Student: The target is a DUF4160 domain-containing protein from Phycisphaerae, possibly one domain of a longer chain. The binder is a nanobody, a single antibody domain that contacts its target mainly through three loops, CDR1, CDR2 and CDR3.
Target sequence: MPVVFRVGSLVFYFYSNEGNEPPHIHVRKGKGENESVGKWWLADGSSVFAEGFTNAELRTIRSTVLTRRQELIDAWNTHFSN
Starting nanobody: QVQLVESGGGVVQPGRSLRLSCAASGSTFYLDEMGWYRQAPGKQRELVASIYGSRRYKNYADSVKGRFTISRDNSKNTMYLQMNSLKPEDTAVYYCYAVYDLSDDPLYVDLETYWGQGTQVTVSS
What does the site look like?

Tutor: It is mixed in character. Target Tyr13, Tyr15 and Phe49 offer aromatic surface. Arg6, Arg28 and Lys31 are positive, while Glu18, Glu33, Glu35 and Glu51 are negative. The loop from Gly30 to Glu35 also exposes backbone. In the starting model, CDR3 covers the positive residues and Tyr13, while CDR1 and CDR2 lie near Tyr15, Phe49 and the glutamates. Residues are numbered sequentially along each chain. Every structure here, and every gain, loss or tie, is a computed estimate, not a laboratory measurement. Each variant is compared with the reference, the best design so far.

Student: Start with CDR3: aspartate 101 to tyrosine, aspartate 105 to alanine and leucine 107 to isoleucine. True or false: the binder is no longer predicted to bind as well as the reference?

Tutor: True; predicted binding is far weaker, so the reference stays as it was. Asp101 forms salt bridges with target Arg28 and Lys31, and the backbones of Asp105 and Leu107 hydrogen-bond to Lys31 and Arg6. The variant has no reliable modelled pose, so its new contacts can't be read. Losing the negative charge of Asp101 beside two positive residues is a plausible contributor, but the three replacements aren't separated.

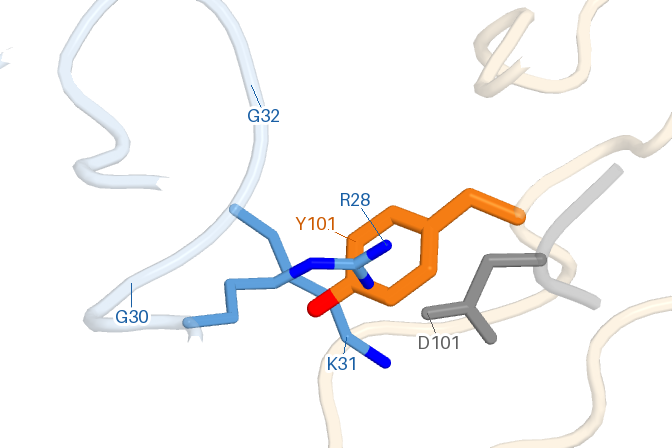
Aspartate 101 to tyrosine near target Arg28, Gly30, Lys31 and Gly32, with the old side chain gray, the new one orange and the target blue; the variant is laid onto the earlier design's pose. Dashes in these pictures mark polar contacts in a single prediction; the text follows the consensus of the predictions, so the two can differ.

Student: In CDR1, take glutamate 33 to alanine. Is that predicted to be deleterious to binding?

Tutor: No; it is predicted to be strongly advantageous, and the reference now carries Ala33. Glu33 packs against target Tyr15 but sits near Glu18, another negative charge. Ala33 keeps the Tyr15 contact without that clash of charges, which probably helps. Elsewhere, binder Tyr37 gains a side-chain hydrogen bond to Asn17, and Ser54 gains hydrogen bonds to the Gly32 backbone and, through its own backbone, to Glu35.

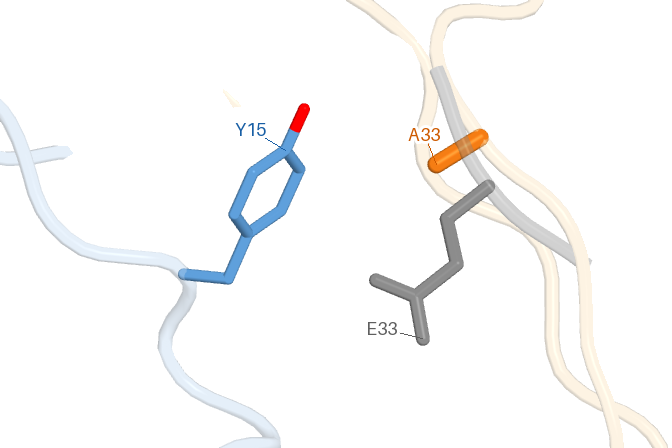
Glutamate 33 to alanine beside target Tyr15.

Student: Next, one replacement in each loop: aspartate 32 to tyrosine, serine 54 to asparagine and serine 103 to lysine. Is this variant predicted to bind less well than the reference?

Tutor: Yes, far less well, and none of the three is kept. In the reference, Asp32 hydrogen-bonds to and packs on target Tyr15, though it lies near the like-charged Glu35. Ser54 bonds with the Gly32–Glu35 stretch, and the Ser103 backbone bonds to Lys31. The model gives no trustworthy pose for the variant. The added bulk at all three positions may not fit, but the blame can't be divided.

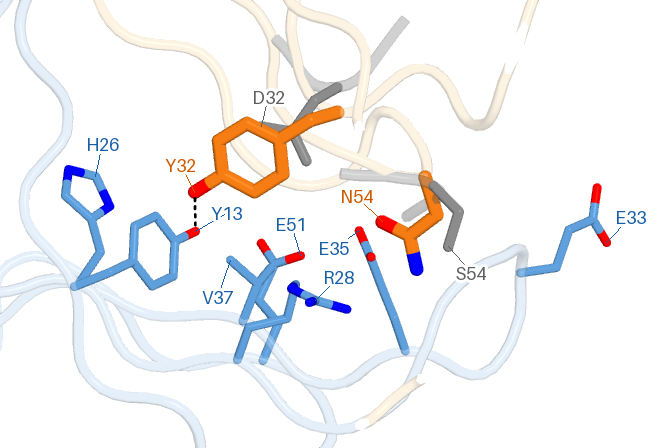
Aspartate 32 to tyrosine and serine 54 to asparagine, with target Tyr13, His26, Arg28, Glu33, Glu35, Val37 and Glu51.

Student: Back to CDR3, with aspartate 105 to asparagine, leucine 107 to lysine and tyrosine 108 to isoleucine. Does the variant lose predicted affinity?

Tutor: Yes, predicted affinity drops, and the reference is unchanged. Residue 105 keeps its backbone hydrogen bond to Lys31. Residue 107 keeps its backbone bond to Arg6 but no longer packs on Ser9. Tyr108 packs on Arg6 and bonds through its backbone to Arg28 and Lys31; Ile108 retains only the Lys31 bond. The lost contacts at 107 and 108 may outweigh new packing by Asp101 on Lys31 and Val109 on Val11.

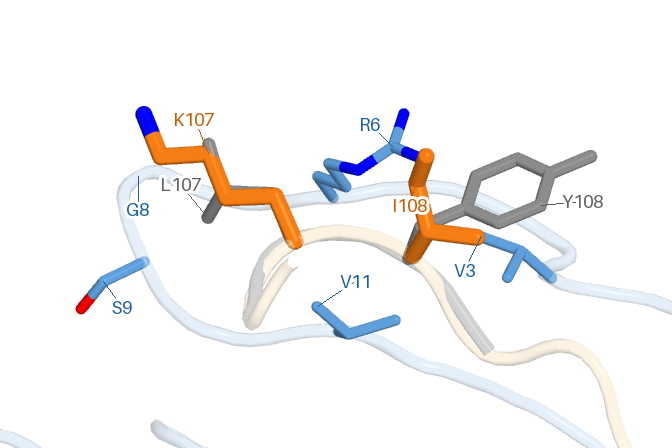
Tyrosine 108 to isoleucine and leucine 107 to lysine near target Val3, Arg6, Gly8, Ser9 and Val11.

Student: At position 33 again, alanine 33 to aspartate. Is the variant predicted to bind more tightly than the reference?

Tutor: No; predicted binding is much weaker, so Ala33 stays. Asp33 still packs on Tyr15, but a negative charge is again close to target Glu18, the likely problem. The hydrogen bonds from Tyr37 to Asn17 and from Ser54 to Gly32 and Glu35 also disappear. New packing by Arg55 on Glu51 and Tyr57 on Val48 doesn't make up for this in the prediction.

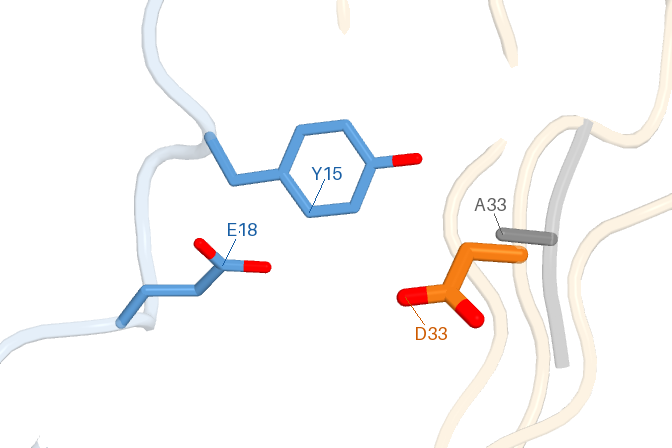
Alanine 33 to aspartate near target Tyr15 and Glu18.

Student: Now a smaller residue next door: aspartate 32 to serine. True or false: it is predicted to bind less well than the reference?

Tutor: False; it is predicted to bind better, and Ser32 joins Ala33 in the reference. Asp32 hydrogen-bonds to Tyr15 while sitting near Glu35. Ser32 keeps a side-chain bond to Tyr15, adds one from its backbone, and carries no charge. Relief from the like charge of Glu35 is a reasonable explanation. Tyr30 also gains packing on Lys31, Arg55 packing on Glu51, and the Pro106 backbone a bond to Arg28.

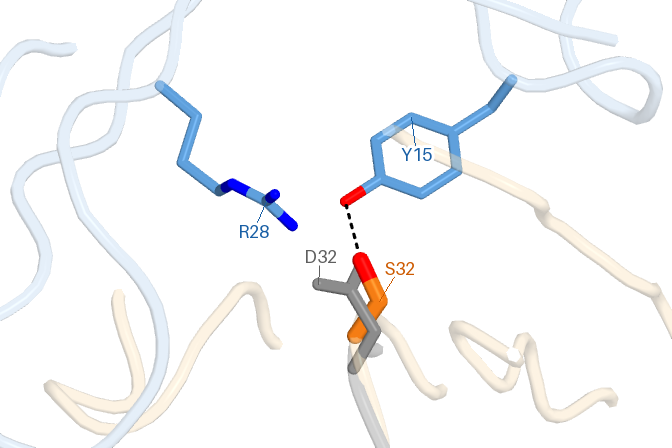
Aspartate 32 to serine near target Tyr15 and Arg28.

Student: In CDR3, aspartate 104 to phenylalanine. Is it predicted to be deleterious?

Tutor: Yes, it is predicted to be deleterious, and Asp104 stays. Both side chains only graze target Lys31. Trading a negative charge near that lysine for a nonpolar ring may cost something. A backbone hydrogen bond from binder Arg45 to Asn20 is lost too, though such small contact changes explain the result only partly.

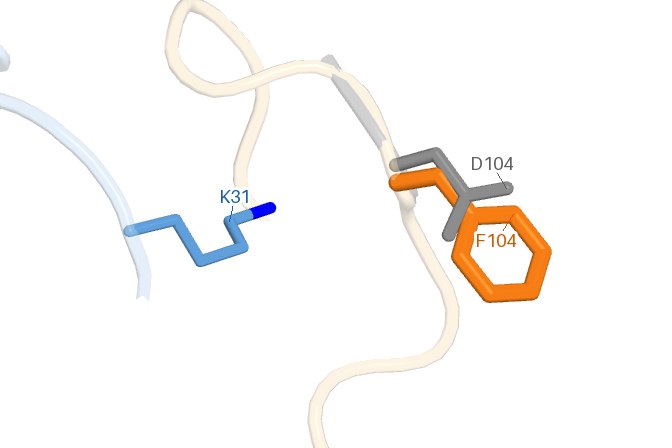
Aspartate 104 to phenylalanine near target Lys31.

Student: Consider phenylalanine 29 to glycine, leucine 102 to tyrosine and tyrosine 108 to glutamate. Does this variant bind less well by prediction?

Tutor: No, it is predicted to bind better, and all three replacements enter the reference. Positions 29 and 102 have no lasting target contact before or after. Tyr108 packs on target Arg6, whereas Glu108 forms a salt bridge with it and bonds through its backbone to Lys31 as well as Arg28. That pairing of opposite charges is the clearest candidate for the gain, but the other two could contribute. Ser54 gains contacts with Glu33, while Arg55 loses its contacts with Glu35 and Glu51.

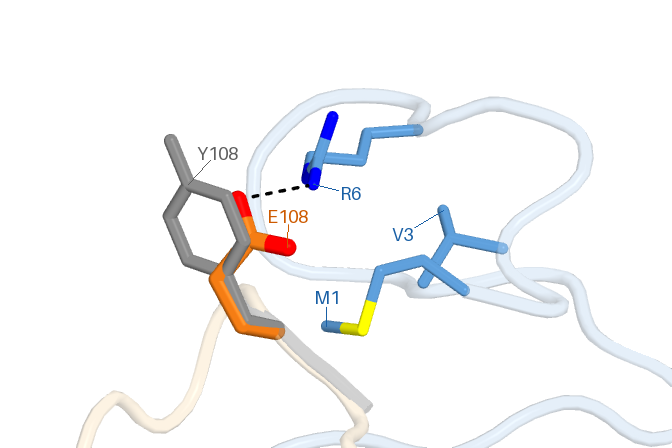
Tyrosine 108 to glutamate near target Met1, Val3 and Arg6.

Student: In CDR2, arginine 56 to serine. Does it lose predicted affinity?

Tutor: No, predicted affinity is about the same, and the reference keeps Arg56. Neither residue holds a steady contact with the target, which fits the flat result. Tyr30 gains packing on Lys31, while Ser32 loses its backbone bond to Tyr15.

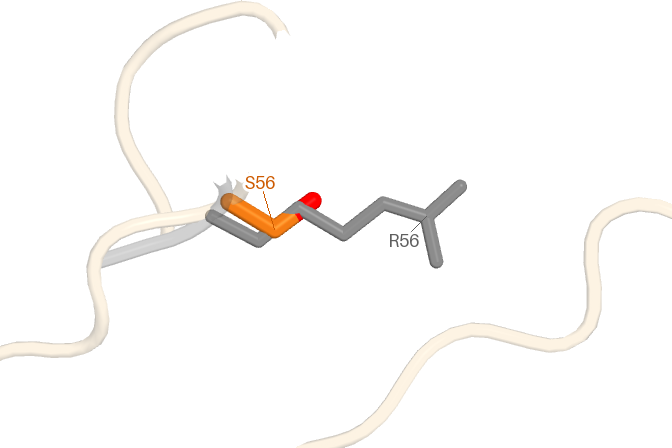
Arginine 56 to serine, with no target residue close enough to be drawn.

Student: Pair arginine 55 to tyrosine with leucine 111 to isoleucine. Is tighter binding predicted?

Tutor: No; much weaker binding is predicted, and neither is kept. Arg55 lies at the edge of Asn34, Glu35, Glu51 and Gly52, and Leu111 packs on target Tyr13 and Tyr15. The variant's pose is too uncertain to interpret. Losing a positive charge near two glutamates may matter, but the pair leaves the cause open.

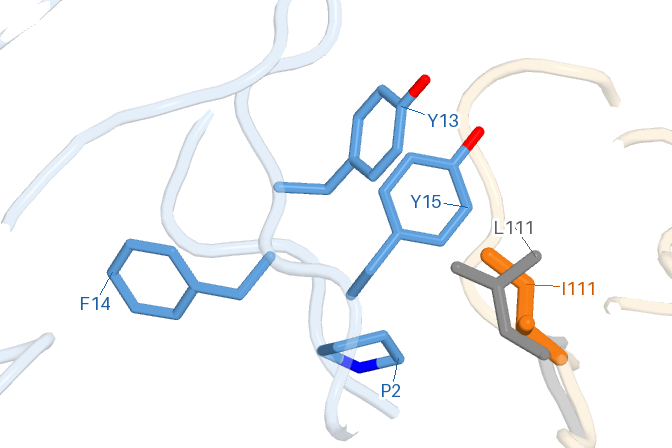
Leucine 111 to isoleucine near target Pro2, Tyr13, Phe14 and Tyr15, with the variant laid onto the earlier design's pose.

Student: Two replacements add polarity: methionine 34 to serine and valine 99 to threonine. True or false: predicted binding falls below the reference?

Tutor: False; it is predicted to improve, and both are carried forward. Residue 34 has no steady target contact either way, and residue 99 packs on Tyr15 either way. The contacts therefore don't explain the gain or show which replacement brings it.

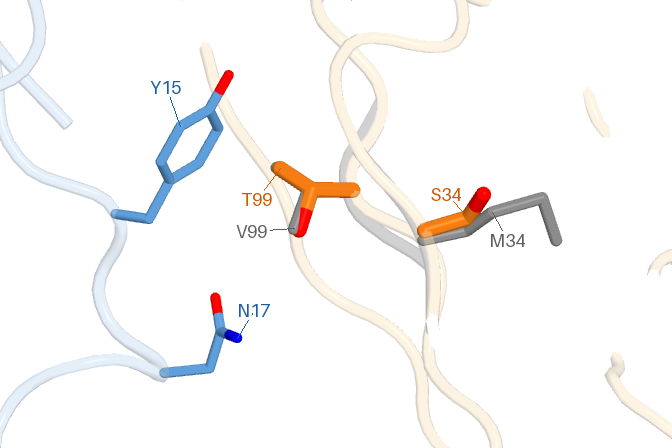
Valine 99 to threonine and methionine 34 to serine, with target Tyr15 and Asn17.

Student: What about glycine 53 to asparagine, leucine 107 to arginine and leucine 111 to lysine? Is the combination predicted to be deleterious?

Tutor: Yes, severely so, and the reference doesn't change. Gly53 only skims Glu35 and Val37, and Asn53 touches nothing steadily. Arg107 keeps the backbone bond to Arg6 but sets a like charge beside it. Leu111 packs on Met1, Tyr13 and Tyr15; Lys111 gains a salt bridge with Glu35 and hydrogen bonds to both tyrosines, yet sits near Arg28. The new positive charges beside target arginines probably hurt. Tyr30 also loses its contacts with Glu35.

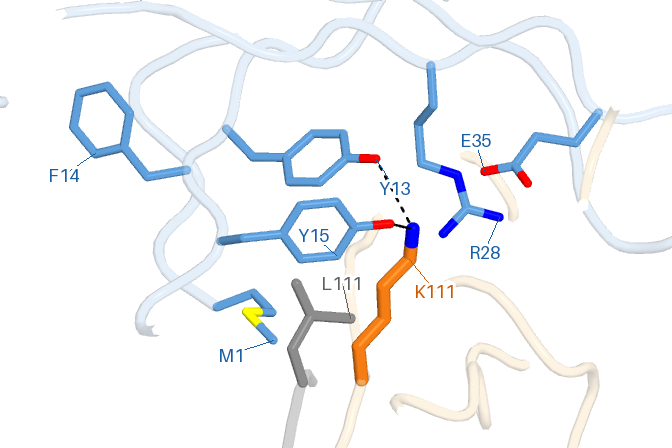
Leucine 111 to lysine near target Met1, Tyr13, Phe14, Tyr15, Arg28 and Glu35.

Student: Now tyrosine 52 to arginine, serine 54 to lysine and leucine 107 to aspartate. Does this bind less well by prediction?

Tutor: Yes, far less well, so all three are dropped. Tyr52 packs on Tyr15, His26 and Phe49 and hydrogen-bonds to Glu18. Arg52 gains a salt bridge with Glu18 but loses Tyr15. Lys54 gains one with Glu33 but loses the bonds to the backbone of Gly32 and Glu33. Asp107 loses packing on Ser9. The new salt bridges apparently don't repay the lost aromatic and backbone contacts, including bonds from residues 105 and 108 to Lys31.

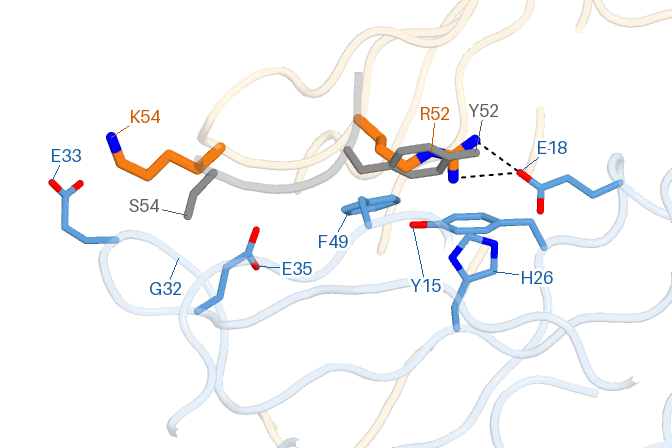
Tyrosine 52 to arginine and serine 54 to lysine near target Tyr15, Glu18, His26, Gly32, Glu33, Glu35 and Phe49.

Student: On its own, aspartate 105 to tyrosine. Is predicted affinity lost?

Tutor: Yes, some is lost, and Asp105 stays. Its backbone bond to Lys31 gives way to a glancing contact with Arg28. Glu108 also loses its salt bridge with Arg6 and its bond to Lys31. The larger side chain may disturb this part of CDR3.

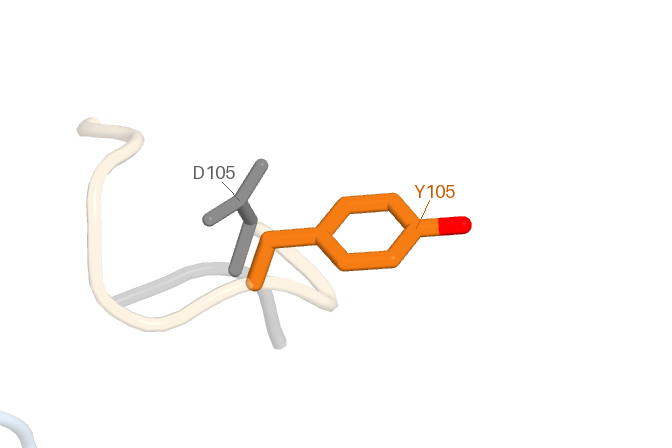
Aspartate 105 to tyrosine, with no target residue close enough to be drawn.

Student: And aspartate 110 to serine? Does it bind more tightly by prediction?

Tutor: No, predicted binding is essentially unchanged, and the reference keeps Asp110. Asp110 has no steady target contact, and Ser110 merely brushes Met1, so little is expected to change.

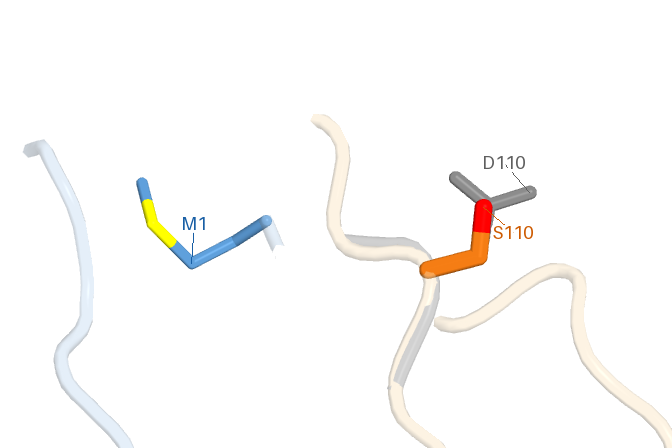
Aspartate 110 to serine near target Met1.

Student: Take proline 106 to glutamate with leucine 111 to isoleucine. True or false: it no longer binds as well as the reference by prediction?

Tutor: True; it is predicted to bind less well, and neither is adopted. Glu106 keeps the backbone bond to Arg28 and the packing on Gly30. Ile111 keeps Tyr15 and gains Pro2, but loses Met1 and Tyr13. That poorer packing is a likely contributor, though Glu106 isn't cleared.

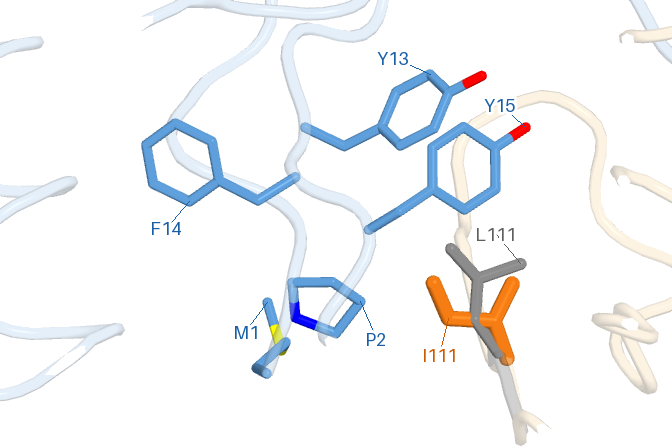
Leucine 111 to isoleucine near target Met1, Pro2, Tyr13, Phe14 and Tyr15.

Student: Proline 106 to serine with threonine 113 to glutamine: is that predicted to be deleterious?

Tutor: Yes, strongly, and the reference stands. Ser106 loses both the bond to Arg28 and the packing on Gly30. Gln113 keeps Thr113's packing on Asn17 and adds hydrogen bonds to Ser16 and Asn17. Asp101 loses its salt bridge with Lys31, and the Asp105 backbone loses its bond there. The damage around Lys31 probably outweighs the gain at 113.

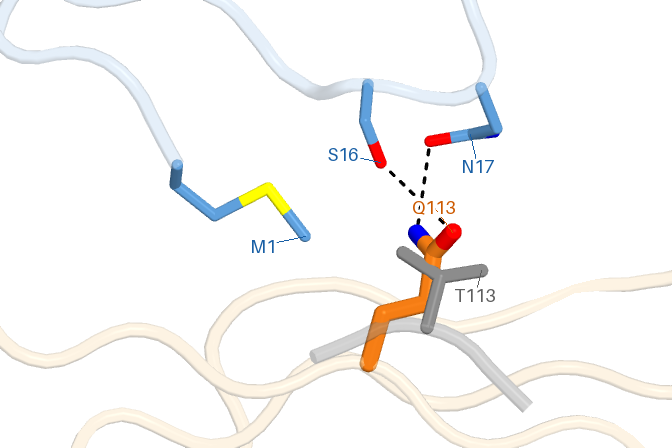
Threonine 113 to glutamine near target Met1, Ser16 and Asn17.

Student: Which design finishes best?

Tutor: The standing reference, predicted to bind far better than the start. It carries Gly29, Ser32, Ala33, Ser34, Thr99, Tyr102 and Glu108.
Final nanobody: QVQLVESGGGVVQPGRSLRLSCAASGSTGYLSASGWYRQAPGKQRELVASIYGSRRYKNYADSVKGRFTISRDNSKNTMYLQMNSLKPEDTAVYYCYATYDYSDDPLEVDLETYWGQGTQVTVSS

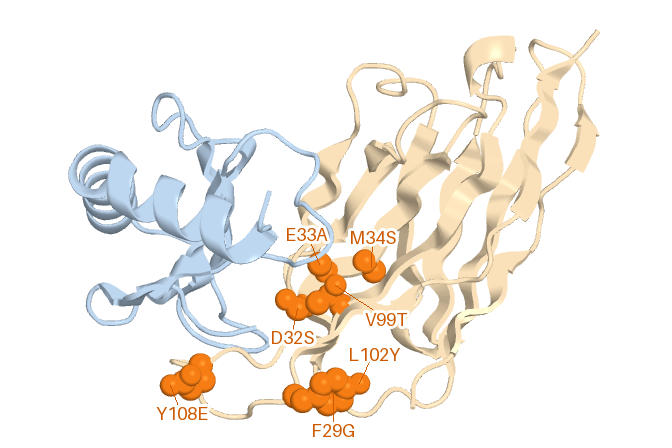
The whole final complex, with the target pale blue, the binder pale orange, and side chains that differ from the start as orange spheres.

Student: So what does this target want from a binder?

Tutor: The predictions favor matching each patch. Near Glu18 and Glu35, CDR1 does best with small, uncharged residues: alanine at 33, where both acids tested do worse, and serine at 32. Around Arg6, Arg28 and Lys31, they favor acids: Asp101, and probably Glu108, though its gain came in company. Asp105 and Pro106 are best left alone, since the changes tried there accompany losses, as are Leu107 and Leu111, though only aspartate 105 to tyrosine was tested singly. Leu111 appears to suit the Met1, Tyr13 and Tyr15 surface. In CDR2, Tyr52 supplies aromatic contact and Ser54 is small enough to bond with the Gly32–Glu35 loop; their replacements fared badly, but only in combinations. What to avoid is negative charge beside Glu18, positive charge beside Arg6 or Arg28, and a new salt bridge bought by giving up established packing or backbone bonds. Positions 56 and 110 look tolerant of serine.